Substitutions in a nanobody designed against MsrA

The target is the peptide methionine sulfoxide reductase MsrA from Herpetosiphon.

Target sequence: MIERIIVGAGCFWGVEAAFGALAGIVQTQAGYAGGWTEQPSYEDVCAGSTGHAEVVELHVDLTIISLNELLGYFWAMLEPPADPDPQYRAMIICSNAAQLELALASKLAQPQLVDYSVEIKLDLPFYPAEEYHQQCYRKWRDRFERRAKVV

Starting nanobody, numbered sequentially along the chain: QLQLVESGGGLVQAGGSLRLSCTASGSAKVMGWFRQGPGKEREFVASIIVGSGRTYYVDSVKGRFTISRDNAKNTLYLQMNSLKSEDTAVYYCAALTLVDGIVTDHWGKGTRVTVSS

Structure prediction before any mutation:
Amino acid sequence: MIERIIVGAGCFWGVEAAFGALAGIVQTQAGYAGGWTEQPSYEDVCAGSTGHAEVVELHVDLTIISLNELLGYFWAMLEPPADPDPQYRAMIICSNAAQLELALASKLAQPQLVDYSVEIKLDLPFYPAEEYHQQCYRKWRDRFERRAKVV
Amino acid sequence: QLQLVESGGGLVQAGGSLRLSCTASGSAKVMGWFRQGPGKEREFVASIIVGSGRTYYVDSVKGRFTISRDNAKNTLYLQMNSLKSEDTAVYYCAALTLVDGIVTDHWGKGTRVTVSS
Repeated sequence: MIERIIVGAGCFWGVEAAFGALAGIVQTQAGYAGGWTEQPSYEDVCAGSTGHAEVVELHVDLTIISLNELLGYFWAMLEPPADPDPQYRAMIICSNAAQLELALASKLAQPQLVDYSVEIKLDLPFYPAEEYHQQCYRKWRDRFERRAKVV
Repeated sequence: QLQLVESGGGLVQAGGSLRLSCTASGSAKVMGWFRQGPGKEREFVASIIVGSGRTYYVDSVKGRFTISRDNAKNTLYLQMNSLKSEDTAVYYCAALTLVDGIVTDHWGKGTRVTVSS
């Protein structure tokens, strides 16, 4: 019962760290989606010419965490007022119609998100980010904790 | 621009019933009801997925309220039974449209429901 869903809520380092810490998330991958170009680099996305946002692909074990619970965490990390920067925009890319319907119902249930714009799309291409962007906060915390313990 | 017009509010005794309606000027993906009681924050009441007909309710109204929709009339309903004084509120129709992946919120002006004890 592993399902795939892609979410964007700002810098993908922080998004990947937050979701990667949840029980039931079996895999994360940072990347780009929602734009016009194929196989963009980080530099291309930062330049603003691709239309892509920073996103994280999540593989979710539904026997451990429901999609409704997962989306609750997603909504909670969105900060008002909405950030207008396209690279960091809020989005959900669903793998199927059931996920799309649930995401819409979940959004409507959030009174704090009245007039908050979010993209909810179906089956968009996902482009993995460069390896140095993957699990960045975990790798950084591992090095920091080792240094702190030695001191 | 989607227009939502509520009707059916009024004064009703506790234990009574009331049916709210919301007519939409166009199509939406999800429609639902919110309410705002005196001195309270706006809260979610119920929603329905237009395509599948799947429904969702806040726990406090489960078993008492029923959301439904007439596709031909583009009209959303909320049947409210076993009404309590705590159900007193302005009830707002809400809808989400999805155009090119962009979710947009639409709201009615509300209809007042008063439940007397």

Nothing here rests on measurement; the structures and the outcomes are all predicted.

The first step is I49L/V103L, which gives a loss in predicted affinity. In the starting binder, I49 lies against E101 and A105 on a target helix. Binder V103 sits among target L104, V118 and I120, and its backbone hydrogen bonds to that of V118. The variant cannot be placed reliably on the target, so its contacts are unknown. Leucine keeps both positions hydrophobic but moves the branch point outward, so shape may matter at one or both. The starting design remains the running best.

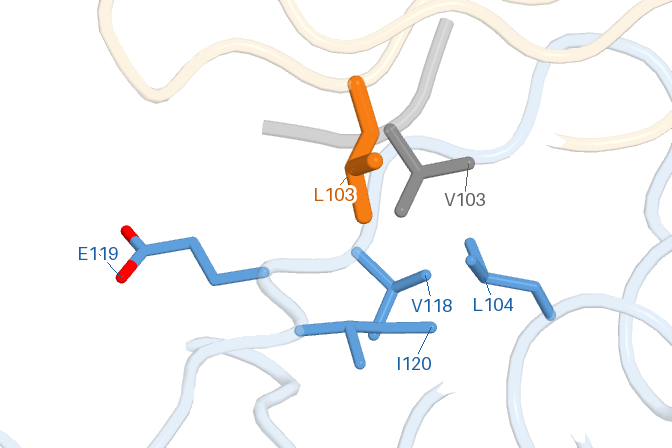
V103L superposed on the earlier pose near target L104, V118, E119 and I120, with the old side chain gray, the new one orange and target residues blue. These views use one predicted model apiece and draw its polar contacts as dashes; the text goes by what most predictions agree on, which may be fewer bonds.

With S52I/D100S, the binder likely ranks below the running best. Binder S52 hydrogen bonds to target E101, whereas binder D100 only grazes target K121. Again there is no dependable model of the new complex. Isoleucine cannot offer a hydroxyl to a carboxylate, which makes S52I the natural suspect, but the step does not separate the two substitutions. Neither is kept.

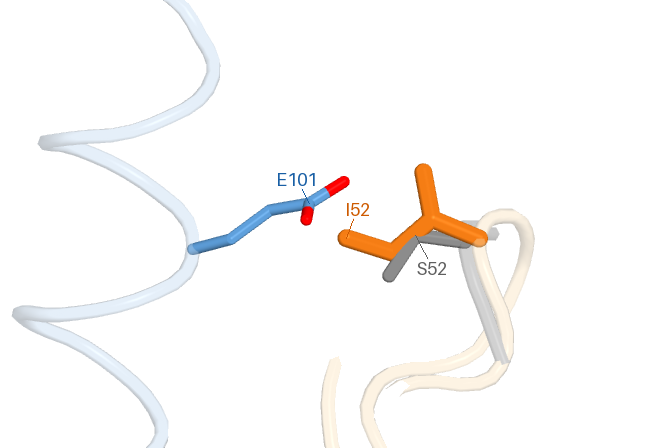
S52I superposed on the earlier pose, beside target E101.

In this model, G101K/D105L appears to leave the binder worse at binding the target. Binder G101 makes a main-chain hydrogen bond with I120 in a target strand. Binder D105 forms a salt bridge with target K107 and hydrogen bonds to the backbone of target D115, though it also lies near that residue's negative charge. The variant's placement is uncertain. Leucine cannot make the aspartate's polar contacts, and lysine adds bulk where the two backbones meet, so either could be responsible. Both are dropped.

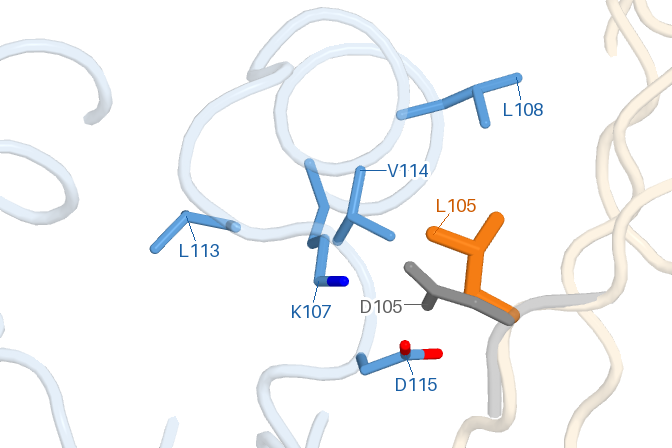
D105L superposed on the earlier pose, with target K107, L108, L113, V114 and D115.

For this binder, G32V is predicted to hinder binding. The glycine has only a glancing contact with target L108, and the valine variant settles into no convincing arrangement on the target. There may be too little room here for a branched side chain, although the contacts do not establish that. G32 stays.

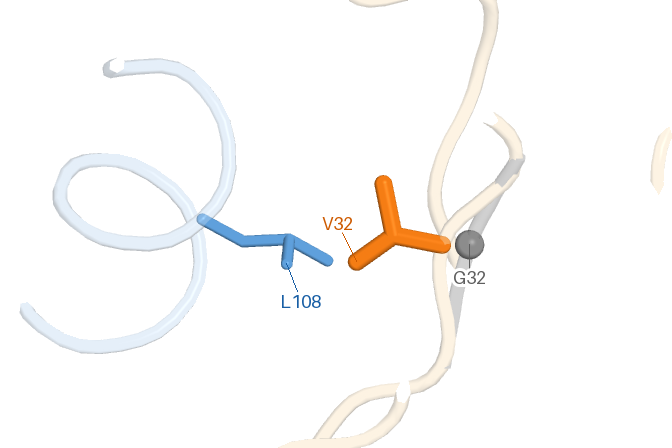
G32V beside target L108.

The next variant, M31Y, shows a loss in predicted affinity. Binder M31 is likewise only just within reach of target L108, and no reliable complex emerges with tyrosine in its place. So marginal a contact does not explain the result, and the substitution is discarded.

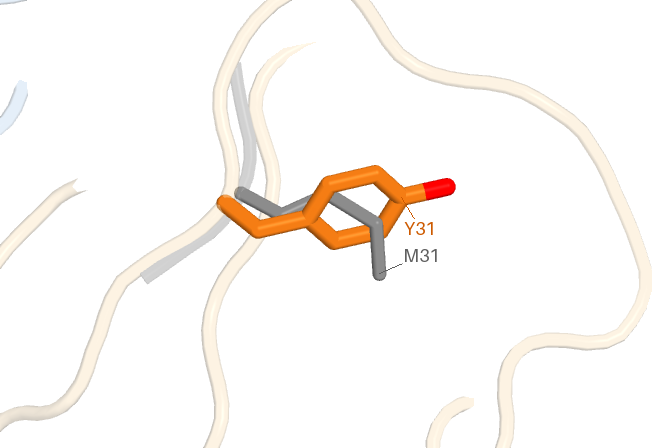
M31Y, with no target residue near enough to be drawn.

With G101V, the binder is expected to rank below the running best. This time the glycine that pairs with the backbone of target I120 changes alone, and the variant cannot be positioned with confidence. Glycine allows backbone angles that valine resists, and the binder's loop may depend on that freedom. The running best is still the starting design.

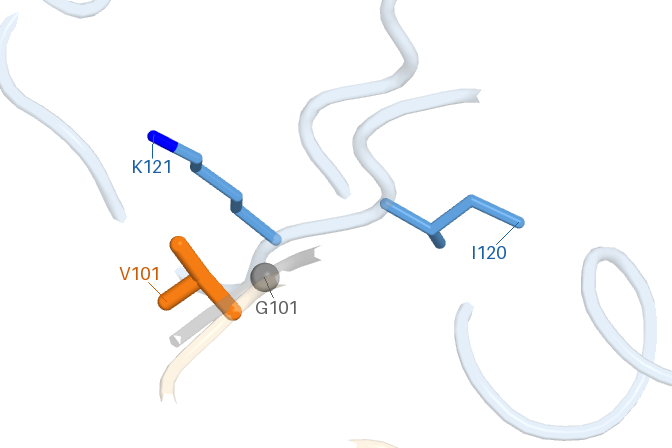
G101V with target I120 and K121.

In this model, D105N appears to make the binder better at binding the target. The aspartate's salt bridge to target K107 becomes a hydrogen bond from asparagine, which also rests against target V114. The bond to the backbone of target D115 goes, but so does the close approach of like charges. Elsewhere, binder V103 stops packing against target V118. My reading is that a neutral amide suits a spot flanked by opposite charges, since it can engage the lysine without repelling D115. D105N is carried forward.

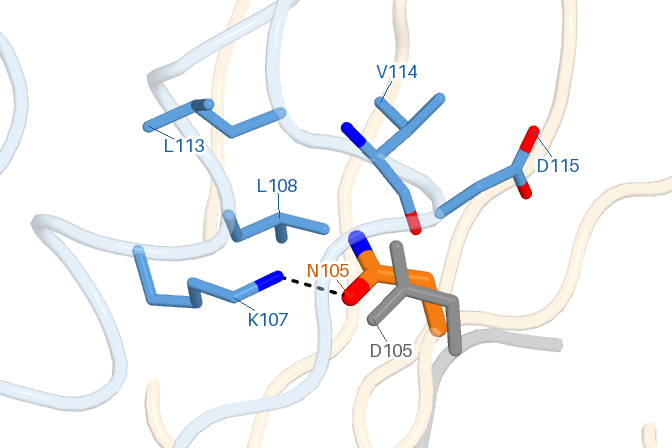
D105N among target K107, L108, L113, V114 and D115.

For the updated binder, V30I/M31Q is predicted to be roughly binding-neutral. Binder V30 lies on L104 and L108 of the target helix, and isoleucine keeps both while also reaching A105. However, binder I49 loses its own contact with A105, so the helix may be covered no better overall. Glutamine at binder position 31 skims target L108 just as methionine does. The running best keeps V30 and M31.

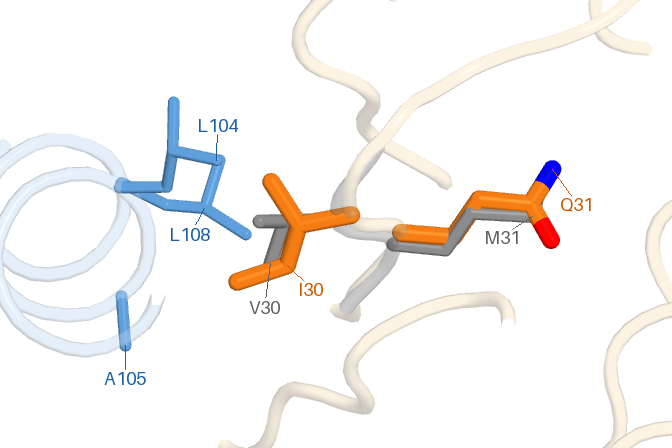
V30I/M31Q with target L104, A105 and L108.

Variant V103T brings a gain in predicted affinity. The valine contacts target L104 and I120 and pairs with the main chain of target V118. Threonine gives up L104 but preserves the I120 contact and the pairing. It adds a side-chain hydrogen bond to the V118 backbone, and its own backbone bonds to target S117. Binder L98, meanwhile, comes to rest on L104. Threonine has nearly the shape of valine, so it plausibly fits the same space while offering a hydroxyl to an exposed stretch of target backbone. V103T joins D105N in the running best.

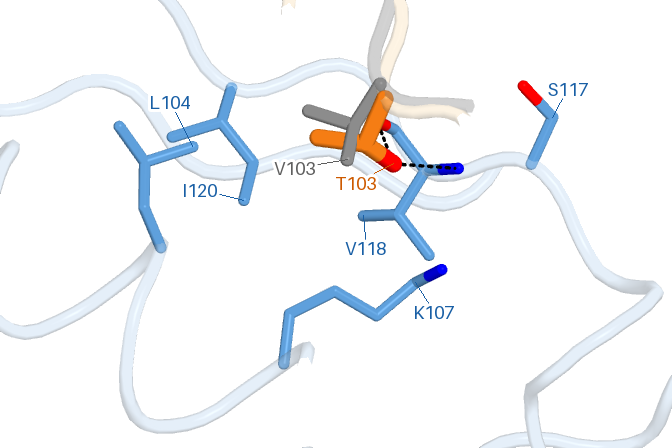
V103T with target L104, K107, S117, V118 and I120.

With V30A, the binder is predicted to rank far below the running best. In the current complex, binder V30 spans target L104, A105 and L108, whereas alanine hardly reaches even L108. Binder T103 picks up packing and a hydrogen bond with target K107, evidently without making up the difference. Removing the valine's methyl groups probably leaves a gap over the hydrophobic face of the helix. V30 is retained.

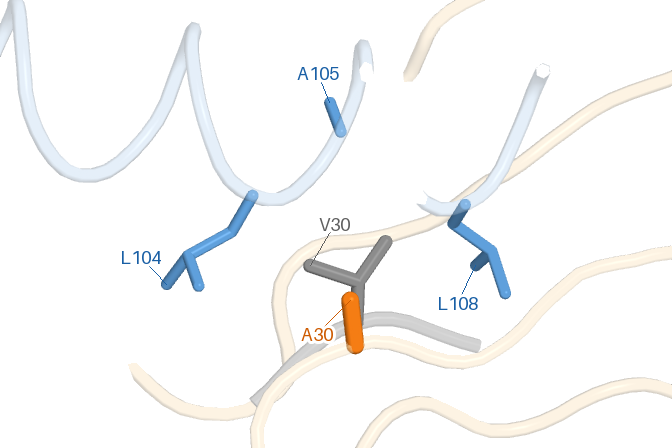
V30A facing target L104, A105 and L108.

In this model, G101V, now made on the V103T/D105N background, appears to leave the binder far worse at binding the target. Here the new contacts can be read. Valine keeps the glycine's main-chain hydrogen bond with target I120 and adds packing against target E119 and K121, while binder T103 loses its bond to target S117. Extra contact is therefore no guarantee of a better design. The side chain may strain or shift the loop, which would fit the earlier valine and lysine variants too. The glycine stays.

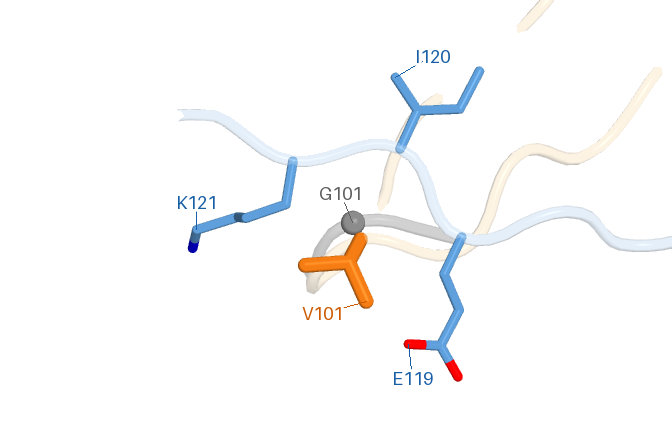
G101V with target E119, I120 and K121.

For this binder, V30I/L98T is expected to hinder binding. Isoleucine at binder position 30 touches target L104, A105 and L108, as valine does. Binder L98 packs against L104, but threonine only brushes it, and binder K29 and L96 lose that leucine as well. Binder Y56 also comes away from target L102. In exchange, the backbone of binder D100 bonds to target K121, and binder T103 gains packing and a hydrogen bond with target K107. Since V30I was tolerated alongside M31Q, I suspect that L98T uncovers L104, though it is not tested alone. The pair is set aside.

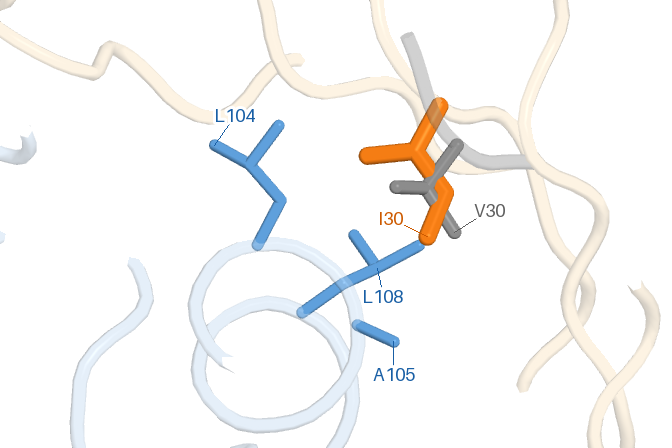
V30I against target L104, A105 and L108.

Variant A95I comes out at about parity in predicted affinity. Alanine and isoleucine alike make only slight contact with target L108. Nearby, binder T103 gains packing and a hydrogen bond with target K107 but loses its bond to S117. Binder N105 trades target V114 for L108, and binder K29 leaves target L104. The added bulk seems to redistribute contacts without net benefit, and the running best is unchanged.

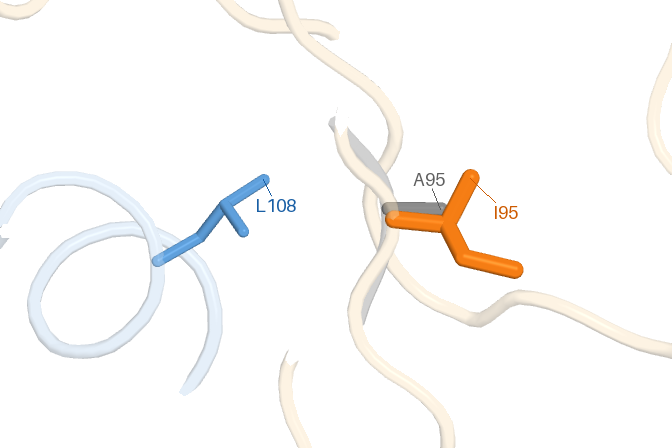
A95I near target L108.

With I102L/T104Y, the binder is predicted to rank above the running best. Binder I102 lies against target E119, and leucine extends that contact to S117. Binder T104 has no consistent partner on the target, and tyrosine only just meets S117. Between them, binder T103 gains packing against target K107. The segment may now sit more snugly along the target, but the contact changes are modest and neither substitution can take the credit alone. Both are carried forward.

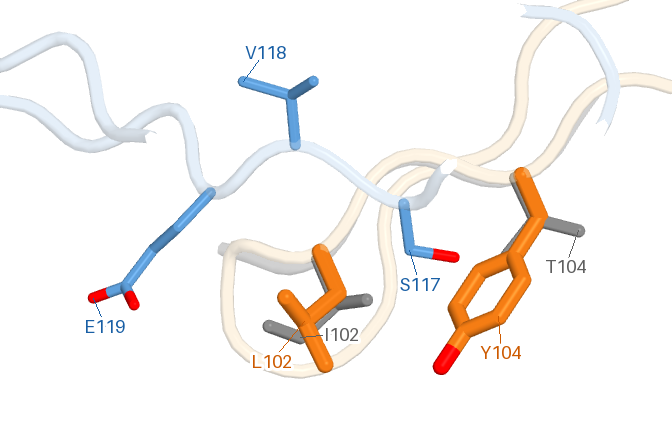
I102L/T104Y alongside target S117, V118 and E119.

In this model, T103A appears to leave the binder worse at binding the target. Alanine still touches target K107 and I120 and still pairs with the main chain of V118. It loses the hydroxyl's hydrogen bond to the V118 backbone, along with the backbone bond to target S117. A new backbone bond to K107 does not compensate, nor does added packing of binder Y104 on S117 and binder N105 on target L108. Taken with V103T, this suggests that the hydroxyl is what makes threonine useful here. T103 is kept.

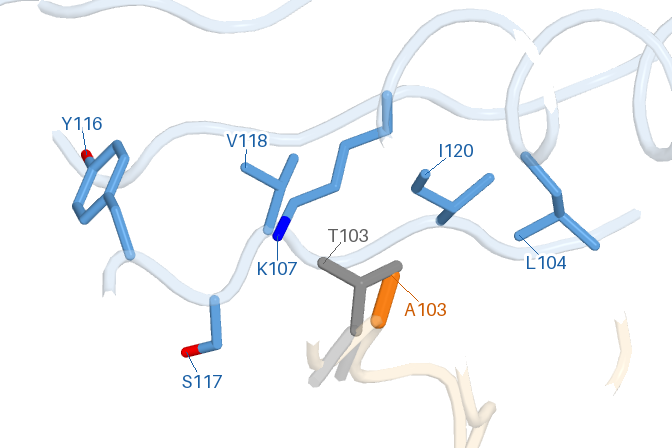
T103A with target L104, K107, Y116, S117, V118 and I120.

The best design overall carries I102L/V103T/T104Y/D105N. It is predicted to be a far better binder than the starting nanobody, and its interface is modelled with moderate confidence.

Final sequence: QLQLVESGGGLVQAGGSLRLSCTASGSAKVMGWFRQGPGKEREFVASIIVGSGRTYYVDSVKGRFTISRDNAKNTLYLQMNSLKSEDTAVYYCAALTLVDGLTYNHWGKGTRVTVSS

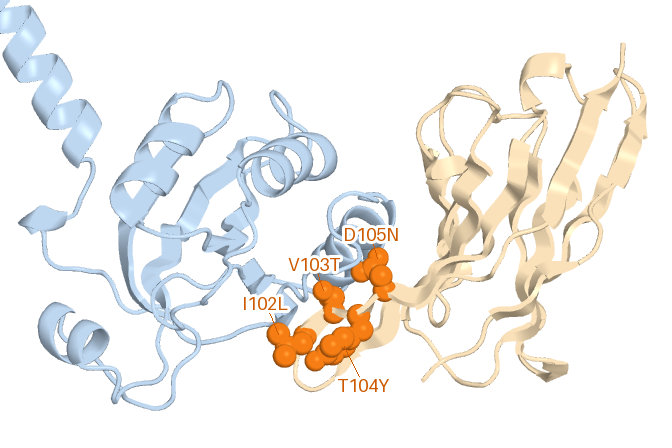
The whole final complex, with the target pale blue, the binder pale orange and the side chains that differ from the start as orange spheres.

The predictions favor a binder that covers the target helix around L104, A105 and L108 with hydrophobic side chains. Binder V30, F34, L96 and L98 supply much of this cover, with K29, F44 and Y56 also lying on the helix. Position 30 appears to need the bulk of valine or isoleucine, and position 98 is probably best left as leucine. In the final model, target E101 is met by packing from binder I49, a hydrogen bond from S52 and a salt bridge from R54, although no step tests these individually.

Along target S117 to I120, the predictions favor main-chain pairing through binder positions 101 and 103, with glycine at the first and a threonine hydroxyl at the second. Binder L102 and Y104 are favored as a pair. At binder position 105, the preference is for a neutral polar side chain that bonds to target K107 and joins binder W107 against target V114. The models argue against a negative charge beside target D115, against shrinking binder V30 or stripping the hydroxyl from T103, and against tyrosine at binder position 31 or valine in place of G32 or G101.